Target, gamma-glutamyl cyclotransferase from Melvirus (possibly a single domain of it): MDLSQQLVNKTVAVYGTLRKGCGNHHILQGLDFQRDVIQGFKMYDLGGFPYVVHTGDHNDSISVELYEVPDYDTARRLDSLEGYHHTQGFTGFYNRIKVRTALNKEVYLYVFPNHEGEDEIESGDWVYHTDQRGWL

Starting binder, a 92-residue minibinder: MRYITREEFDKLTLEEKRIVLFYWKKGMGTDDPKEQLRYLREYVEQLAKIGVEIPKEVFEEAKRILYAPDGDVGMAKSRITLYVLEEKAKRQ

The two are predicted to dock like this:
């Protein structure tokens, strides 16, 4: 079975360049979203785009936007952007896992397996972080 | 023609990882062939800034993969990244 099919009609939580107003948001253009928070993760800046790592500590949180994935094309483009292979799964950059949000929504989230050495984005909010740094 | 693996990505330095993943997202984030080629060229340029020189023949091979019927921009970038990994292995 094609793994990107798992996302169809499911909710994805995005926290980085896919968020509204960010560089890859066009993949989700025209879709409504809800703002939410996911606990147990820290966010890091790998050089103009973020990643998150599971910590299990409820004091660690990230700000997300939740989108329902309307079709396979959208699901496939999301997985391709993140390097989650549609037949082999986690082989490259981000893994995709299922988690619950603070508002008790079941969502898919793209994650790194480990911290790569960067300083934490303490706010857990990519848009806030980029605004503070003057990203244009 | 293939994508690099996580194990291969993990062998890169932090500076290399930043460049590799940044240009993966740029390339995979667009369907415009002109943008894909521009990002491929920029990838090589950014590697050069950190002292990693990509031979012209390797870049031309990556372009051939970009335009191949069964290729894509991710595979093209991966060809360049595999060269980086090959060069690192020679220096050990």
């Amino acid at each position: 079975m094609d793994l990107s099919q798992q996302l169809v009609n499911k909710t994805v939580a995005v926290y980085g360049t896919l968020r509204k107003g960010c560089g890859n948001h066009h993949i989700l253009q025209g879709l409504d979203f809800q703002r939410d928070v996911i606990q147990g993760f820290k966010m890091y800046d790998l050089g103009g785009f973020p990643y998150v790592v599971h910590t299990g500590d409820h004091n660690d949180s990230i700000s997300v936007e939740l989108y329902e994935v309307p079709d396979y094309d959208t699901a496939r483009r999301l997985d391709s952007l993140e390097g989650y292979h549609h037949t082999q799964g986690f082989t490259g950059f981000y893994n995709r896992i299922k988690v619950r949000t603070a508002l008790n929504k079941e969502v898919y989230l793209y994650v790194f397996p480990n911290h790569e050495g960067e300083d934490e984005i303490e706010s857990g909010d990519w848009v806030y972080h980029t605004d503070q740094r003057g990203w244009l | 023609m293939r994508y690099i693996t996580r194990e291969e990505f993990d062998k890169l330095t932090l500076e290399e990882k930043r460049i590799v993943l940044f240009y993966w997202k740029k390339g995979m984030g667009t369907d415009d062939p002109k943008e894909q080629l521009r990002y491929l060229r920029e990838y090589v340029e950014q590697l050069a800034k950190i002292g990693v020189e990509i031979p012209k023949e390797v870049f031309e091979e990556a372009k051939r993969i970009l335009y191949a019927p069964d290729g894509d921009v991710g595979m093209a970038k991966s060809r360049i990244t595999l060269y980086v990994l090959e060069e690192k292995a020679k220096r050990q």

The site on the target combines a hydrophobic patch (L46, F49, F93, Y94, F112), a helical stretch including R77, S80, L81 and E82, and loops bearing F90 to G92 and the acidic E116 and E118. The binder faces it with its opening loop and first two helices.

Structures and outcomes here are all computed, and nothing was measured in a lab. Each step makes substitutions in the running best and is compared with it.

## Step 1: positions 3 and 17

What does Y3S/K17Y do to the starting binder? It is predicted to be very harmful. Y3, in the opening loop, rests against target H85, and K17, in helix 2, forms a salt bridge with target E116. The variant has no reliable pose to inspect, but losing a ring at one position and a positive charge at the other could explain the result.

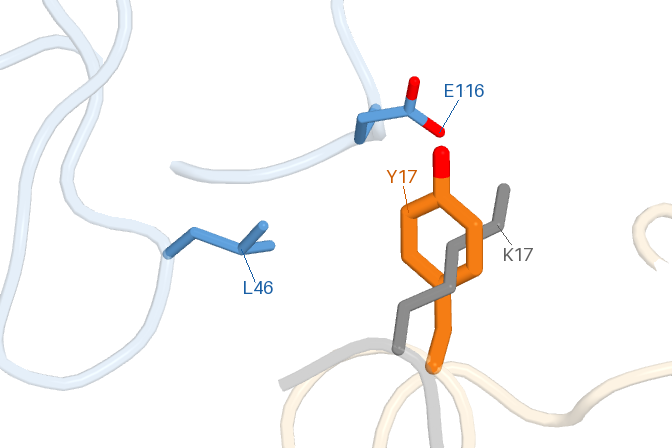
K17Y near target L46 and E116, with the variant overlaid on the earlier pose, the old side chain gray, the new one orange and target residues blue. The close-ups each come from a single predicted structure, whose polar contacts are dashed; the text counts only contacts that most of the models share.

## Step 2: positions 22 and 25

How does F22Y/K25G fare? The predicted effect is strongly negative. In helix 2, F22 touches target F49, while K25 lies along target F49, L81 and Y94 and pairs with E82. The variant cannot be placed with confidence. Glycine removes both chain and charge and tends to loosen helices, though the added hydroxyl at 22 may also matter.

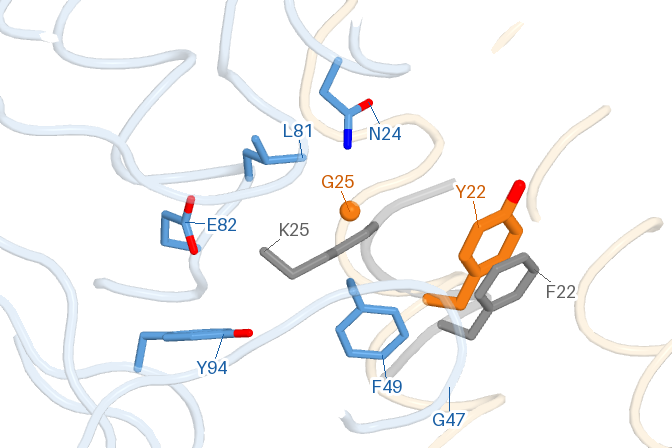
K25G and F22Y near target F49, L81, E82 and Y94.

## Step 3: positions 21 and 24

What comes of L21V/W24Y? This variant is expected to be a much weaker binder. Binder L21 sits in the middle of the hydrophobic patch. W24 hydrogen-bonds to the backbone of target S80 and L81 and leans on G83 and F93. No dependable pose emerges; valine may be too short, and tyrosine may misplace the hydrogen-bond donor.

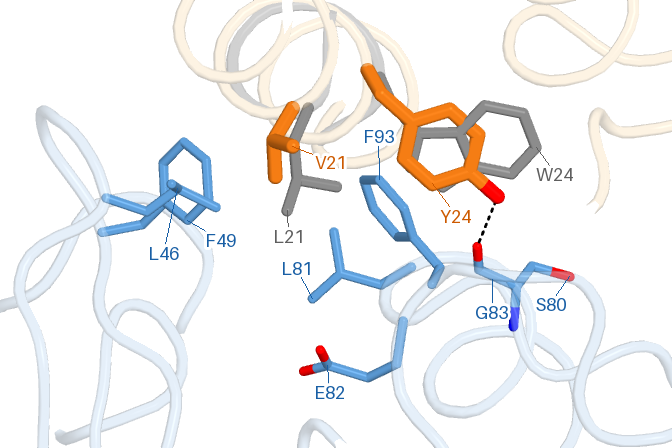
W24Y and L21V near target F49, S80, L81 and F93.

## Step 4: positions 22 and 77

What happens with F22A/K77Q? The pair is predicted to be helpful and becomes the running best. A22 still touches target F49, so that contact needs no ring. Binder position 77, in helix 5, has no lasting target contact as lysine or glutamine. Alanine favors helices and may relieve crowding, but the contacts do not show which substitution is responsible.

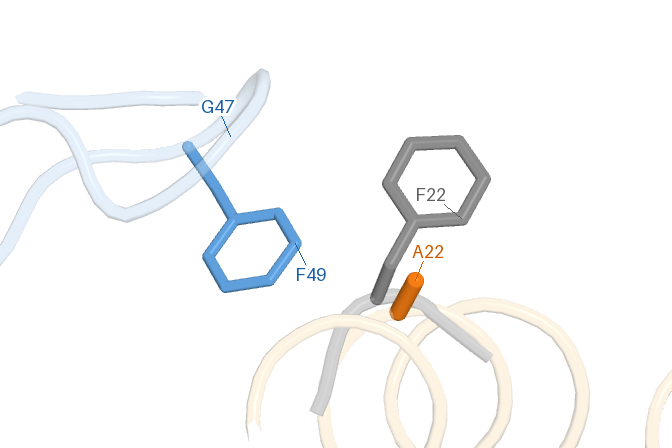
F22A beside target G47 and F49.

## Step 5: positions 10 and 14

With A22 and Q77 in place, what does D10M/L14Q do? Its predicted effect is large and negative. Methionine removes a like-charge pairing between helix 1 and target E116, but only grazes that residue and G92. In helix 2, Q14 largely gives up leucine's contact with target E118. Binder R6 also loses its hydrogen bond to the target F93 backbone, and R6 and F9 leave target F112, suggesting that helix 1 shifts.

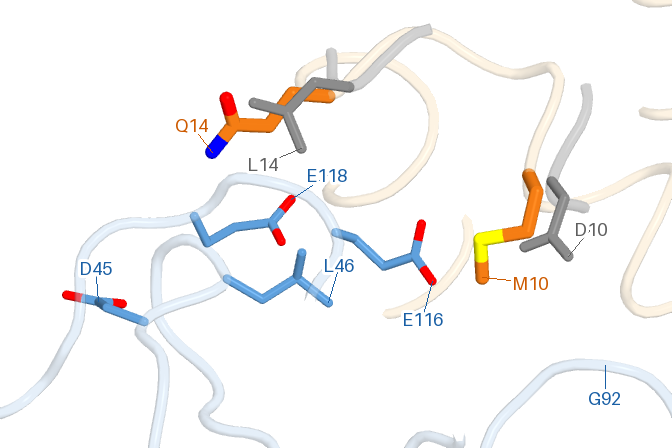
L14Q and D10M near target G92, E116 and E118.

## Step 6: positions 10 and 14 again

And D10E/L14V? A weaker binder is expected. E10 keeps a negative charge beside target E116, and the shorter V14 scarcely reaches target E118, although binder M28 gains contact with target L81. Both replacements of L14 reduce its packing, which may matter, but position 10 changes each time too.

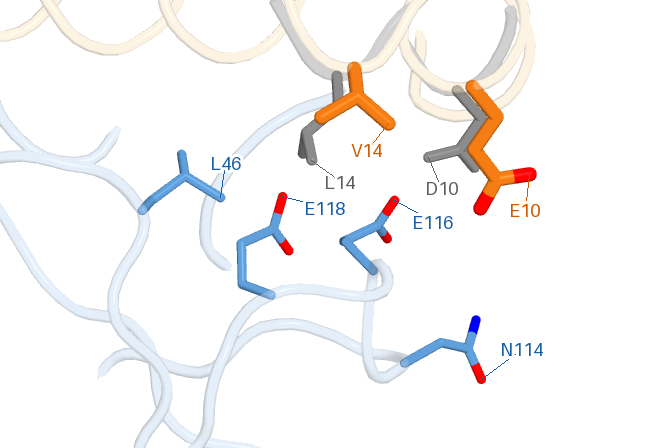
L14V and D10E near target E116 and E118.

## Step 7: positions 4 and 20

What is the effect of I4L/V20Q? It is predicted to be severely harmful. I4 in the opening loop and V20 in helix 2 both contact target F93. L4 leaves that ring and merely brushes target T91, so isoleucine's branching may matter. Q20 keeps the contact but brings a polar amide to a nonpolar surface.

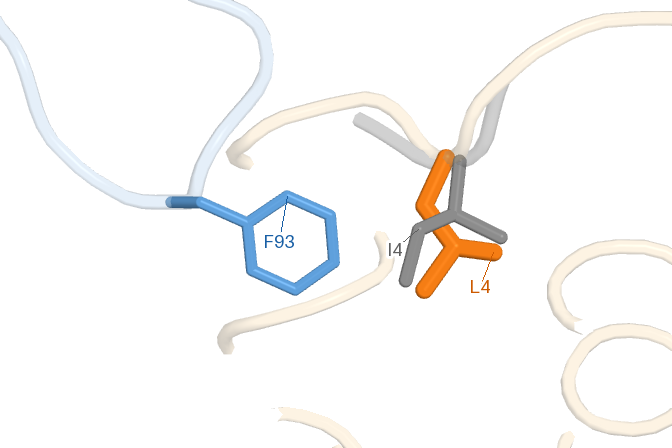
I4L beside target F93.

## Step 8: positions 25 and 28

How does K25E/M28T compare? The predicted effect is negative. E25 still lies on target F49 and L81 and gains a hydrogen bond to target N24, but loses Y94 and the salt bridge to E82. Further along helix 2, T28 only skims target S80, where methionine packed. Binder L21 trades target Y94 for L46. Charge reversal and shorter reach are both plausible costs.

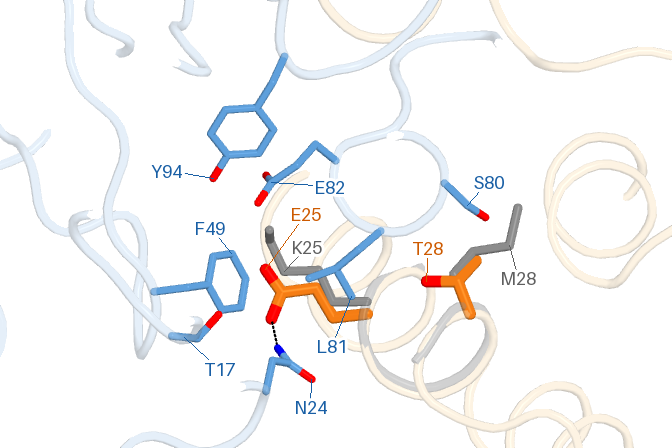
K25E and M28T near target N24, F49, S80, L81 and E82.

## Step 9: positions 4 and 25

What follows from I4D/K25Y? Binding is expected to be far weaker. D4 loses target F93. Y25 keeps lysine's packing partners and hydrogen-bonds to target Y94, but cannot form the E82 salt bridge. Binder Y3 leaves target H85, and R6 leaves target F90 and T91. New contacts from binder D72 and M75 to target H86 and Q88 suggest a shifted pose.

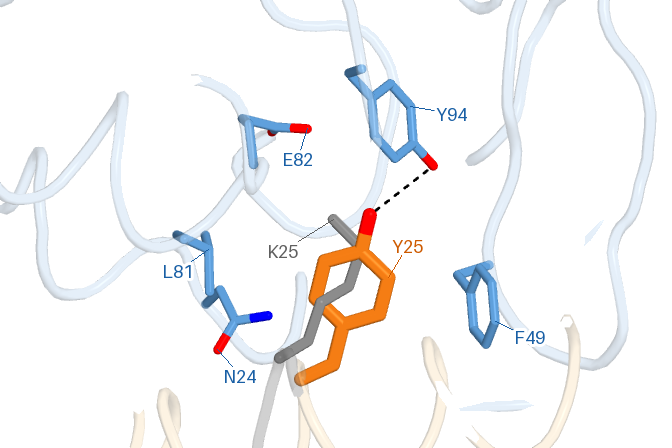
K25Y near target F49, L81, E82 and Y94.

## Step 10: positions 20 and 31

What does V20A/D31G bring? It is predicted to be harmful. A20 hardly reaches target F93, which valine packed against. In the loop after helix 2, glycine abolishes D31's salt bridge to target R77 and probably adds flexibility. This step alone cannot separate the two losses.

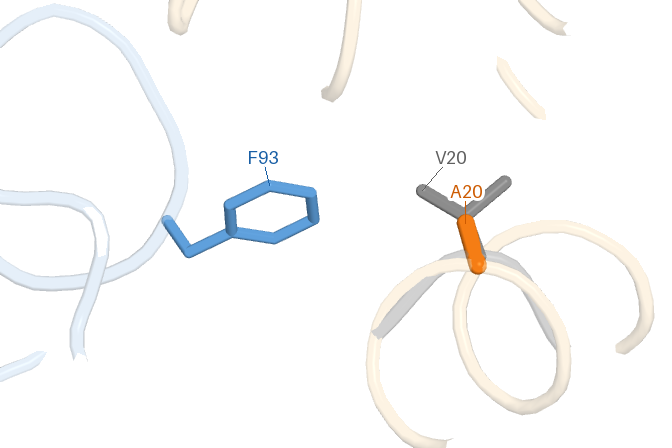
V20A beside target F93.

## Step 11: positions 9 and 31

How does the binder respond to F9Y/D31H? The predicted effect is sharply negative. In helix 1, Y9 keeps target F93 but loses F112, perhaps because its hydroxyl fits poorly there. H31 touches and hydrogen-bonds to target R77, but lacks aspartate's complementary charge.

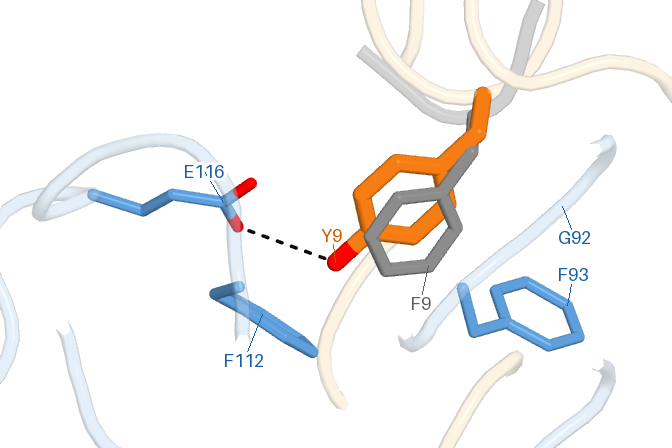
F9Y near target F93 and F112.

## Step 12: positions 6 and 24

What about R6L/W24M? A far weaker binder is expected. R6, in helix 1, packs against target F90, G92, F112 and P113, hydrogen-bonds to the T91 and F93 backbone, and pairs with E116. The variant's pose is too uncertain to read. Leucine lacks arginine's polar tip, and methionine cannot donate tryptophan's hydrogen bond to the target helix, so either could be costly.

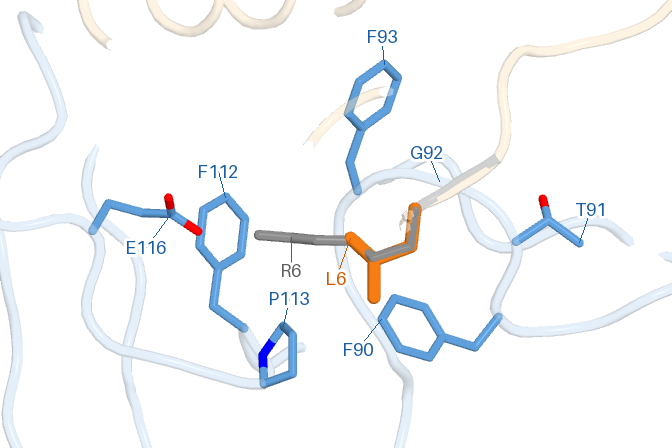
R6L near target F90, F93, F112 and E116, with the variant overlaid on the earlier pose.

## Step 13: positions 6 and 22

How does R6Q/A22S turn out? It is predicted to be highly harmful. Q6 retains target F90, G92 and the backbone bond to T91, but loses F112, P113, the F93 hydrogen bond and the E116 salt bridge. That points to a need for length and charge. Meanwhile, the more polar S22 barely meets target F49, and binder L21 moves from target Y94 to L46.

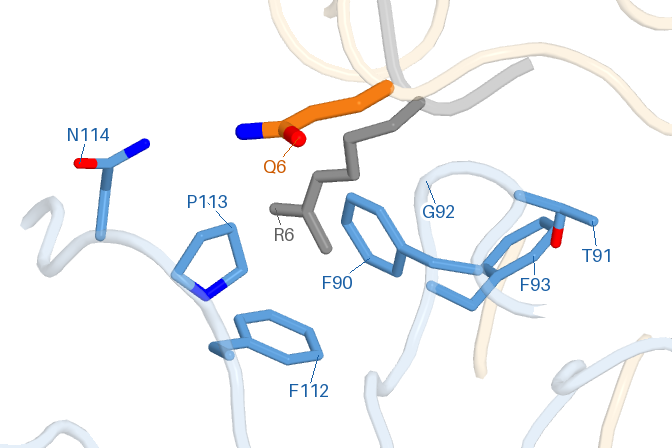
R6Q near target F90, T91, F93, F112 and P113.

## Step 14: positions 5 and 20

What does T5L/V20Y do? The predicted effect is negative and large. In the opening loop, L5 loses threonine's faint contact with target T91 and G92. Y20 still packs on target F93, but binder R6 loses its hydrogen bonds to target T91 and F93, and F9 leaves target F112. A bulky ring at 20 may displace helix 1, though L5 could contribute.

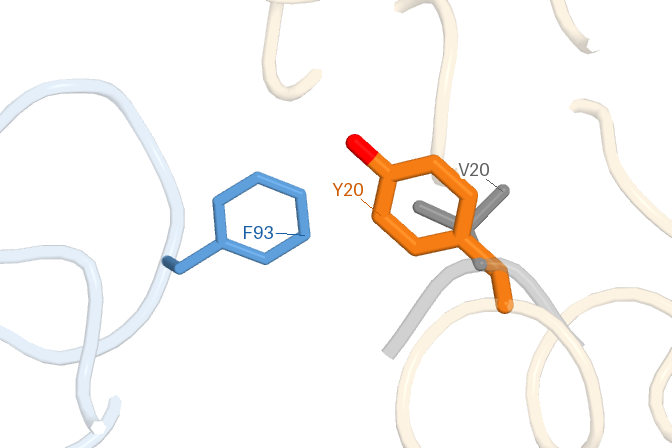
V20Y beside target F93.

## Step 15: positions 18 and 20

What results from R18K/V20A? This variant is expected to be a stronger binder and becomes the running best. In helix 2, K18 keeps arginine's contact with target L46 and adds G47. A20 only grazes target F93, yet binder I4 gains a backbone hydrogen bond to target G92, F9 packs on G92, and L21 gains target L46.

Smaller side chains may let the binder settle closer. V20A also appears in step 10, so the contrast could reflect the cost of D31G there, the benefit of R18K here, or both.

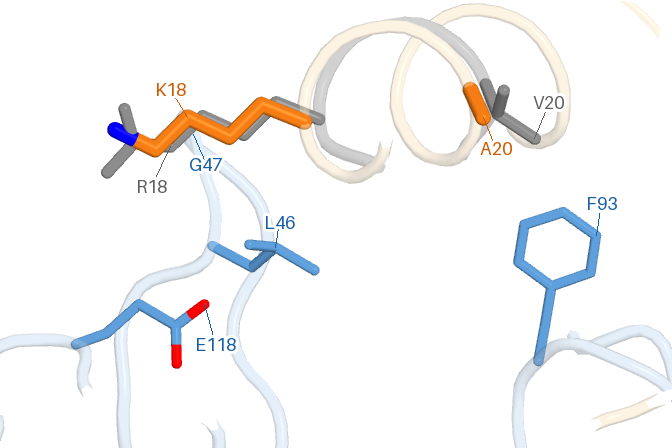
R18K and V20A near target L46, G47 and F93.

## Step 16: positions 5 and 20 again

With K18 and A20 carried forward, what does T5L/A20I do? It is predicted to be harmful. L5 just brushes target T91. I20 restores packing on target F93, but the recently gained contacts of binder I4 and F9 with target G92 disappear. This fits the idea that bulk at 20 holds the binder away from that loop, without clearing L5.

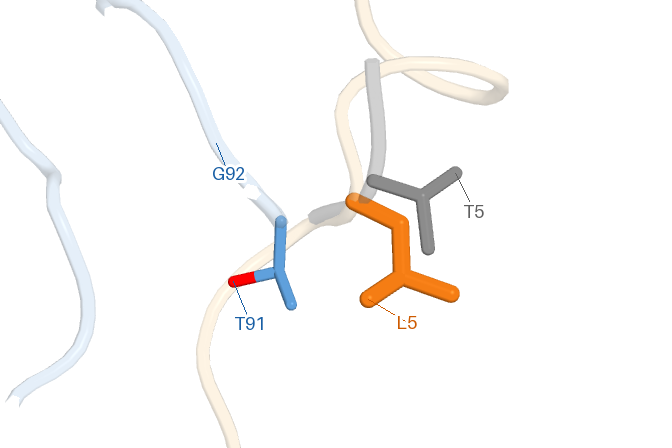
T5L near target T91 and G92.

## Step 17: positions 9 and 22

How does F9L/A22F fare? Predicted binding is much weaker. L9 keeps target F93 but loses G92 and F112, while the restored F22 touches target F49, as alanine did. Binder I4 loses target G92 and F93, and R6 loses target F112. Phenylalanine at 9 may support these neighbors, although the returning bulk at 22 could share the blame.

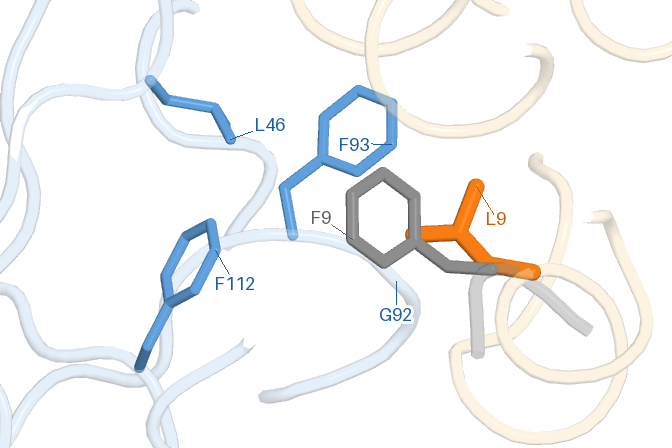
F9L near target G92, F93 and F112.

## Step 18: positions 6 and 29

What is the effect of R6W/G29K? It is predicted to be very harmful. Tryptophan offers bulk but cannot replace R6's salt bridge to target E116. G29, at the end of helix 2, hydrogen-bonds through its backbone to target H26, a close approach that lysine might obstruct. With no trustworthy pose for the variant, both explanations remain tentative.

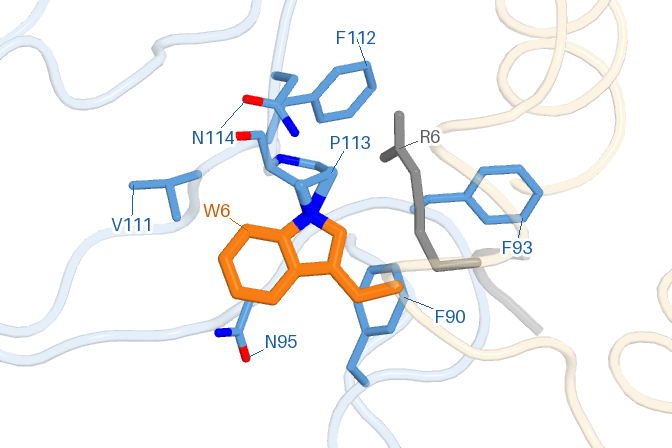
R6W near target F90, F93, F112 and P113.

## The overall best

The best design comes from step 15 and carries R18K/V20A/F22A/K77Q. It has a confidently modelled interface and is expected to be a much stronger binder than the start.

Final binder: MRYITREEFDKLTLEEKKIALAYWKKGMGTDDPKEQLRYLREYVEQLAKIGVEIPKEVFEEAKRILYAPDGDVGMAQSRITLYVLEEKAKRQ

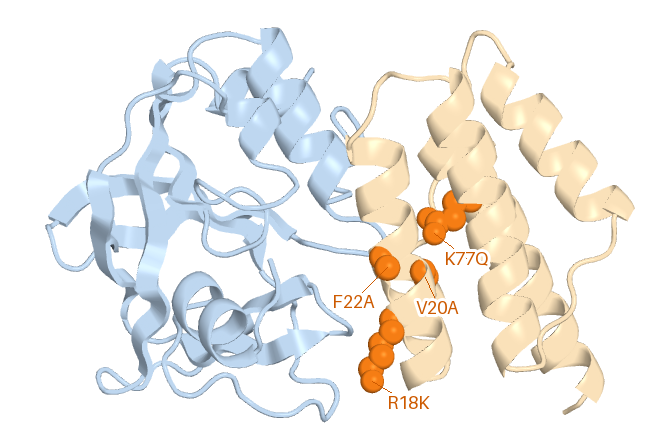
The final complex, with the target pale blue, the binder pale orange and side chains that differ from the start as orange spheres.

## What this target wants

Because substitutions come in pairs, preferences at single positions are inferences. The predictions favor a nonpolar core of binder I4, F9, L21 and W24 around target F93, with L21 also covering L46, F49 and Y94. W24 adds hydrogen bonding to the target helix backbone, beside the packing of M28.

Around that core, they favor complementary charges: binder R6 and K17 for target E116, K25 for target E82, and D31 for target R77. The long chains of R6 and K25 supply packing too. The best design also has lysine at 18, small alanines at 20 and 22, and the original Y3, L14 and G29.

The predictions argue against shortening or reshaping the core side chains, trading salt bridges for neutral hydrogen bonds, and putting bulk at 20. An added contact can accompany weaker predicted binding, especially when the binder's opening loop and first helix lose their hold on target T91 to F93.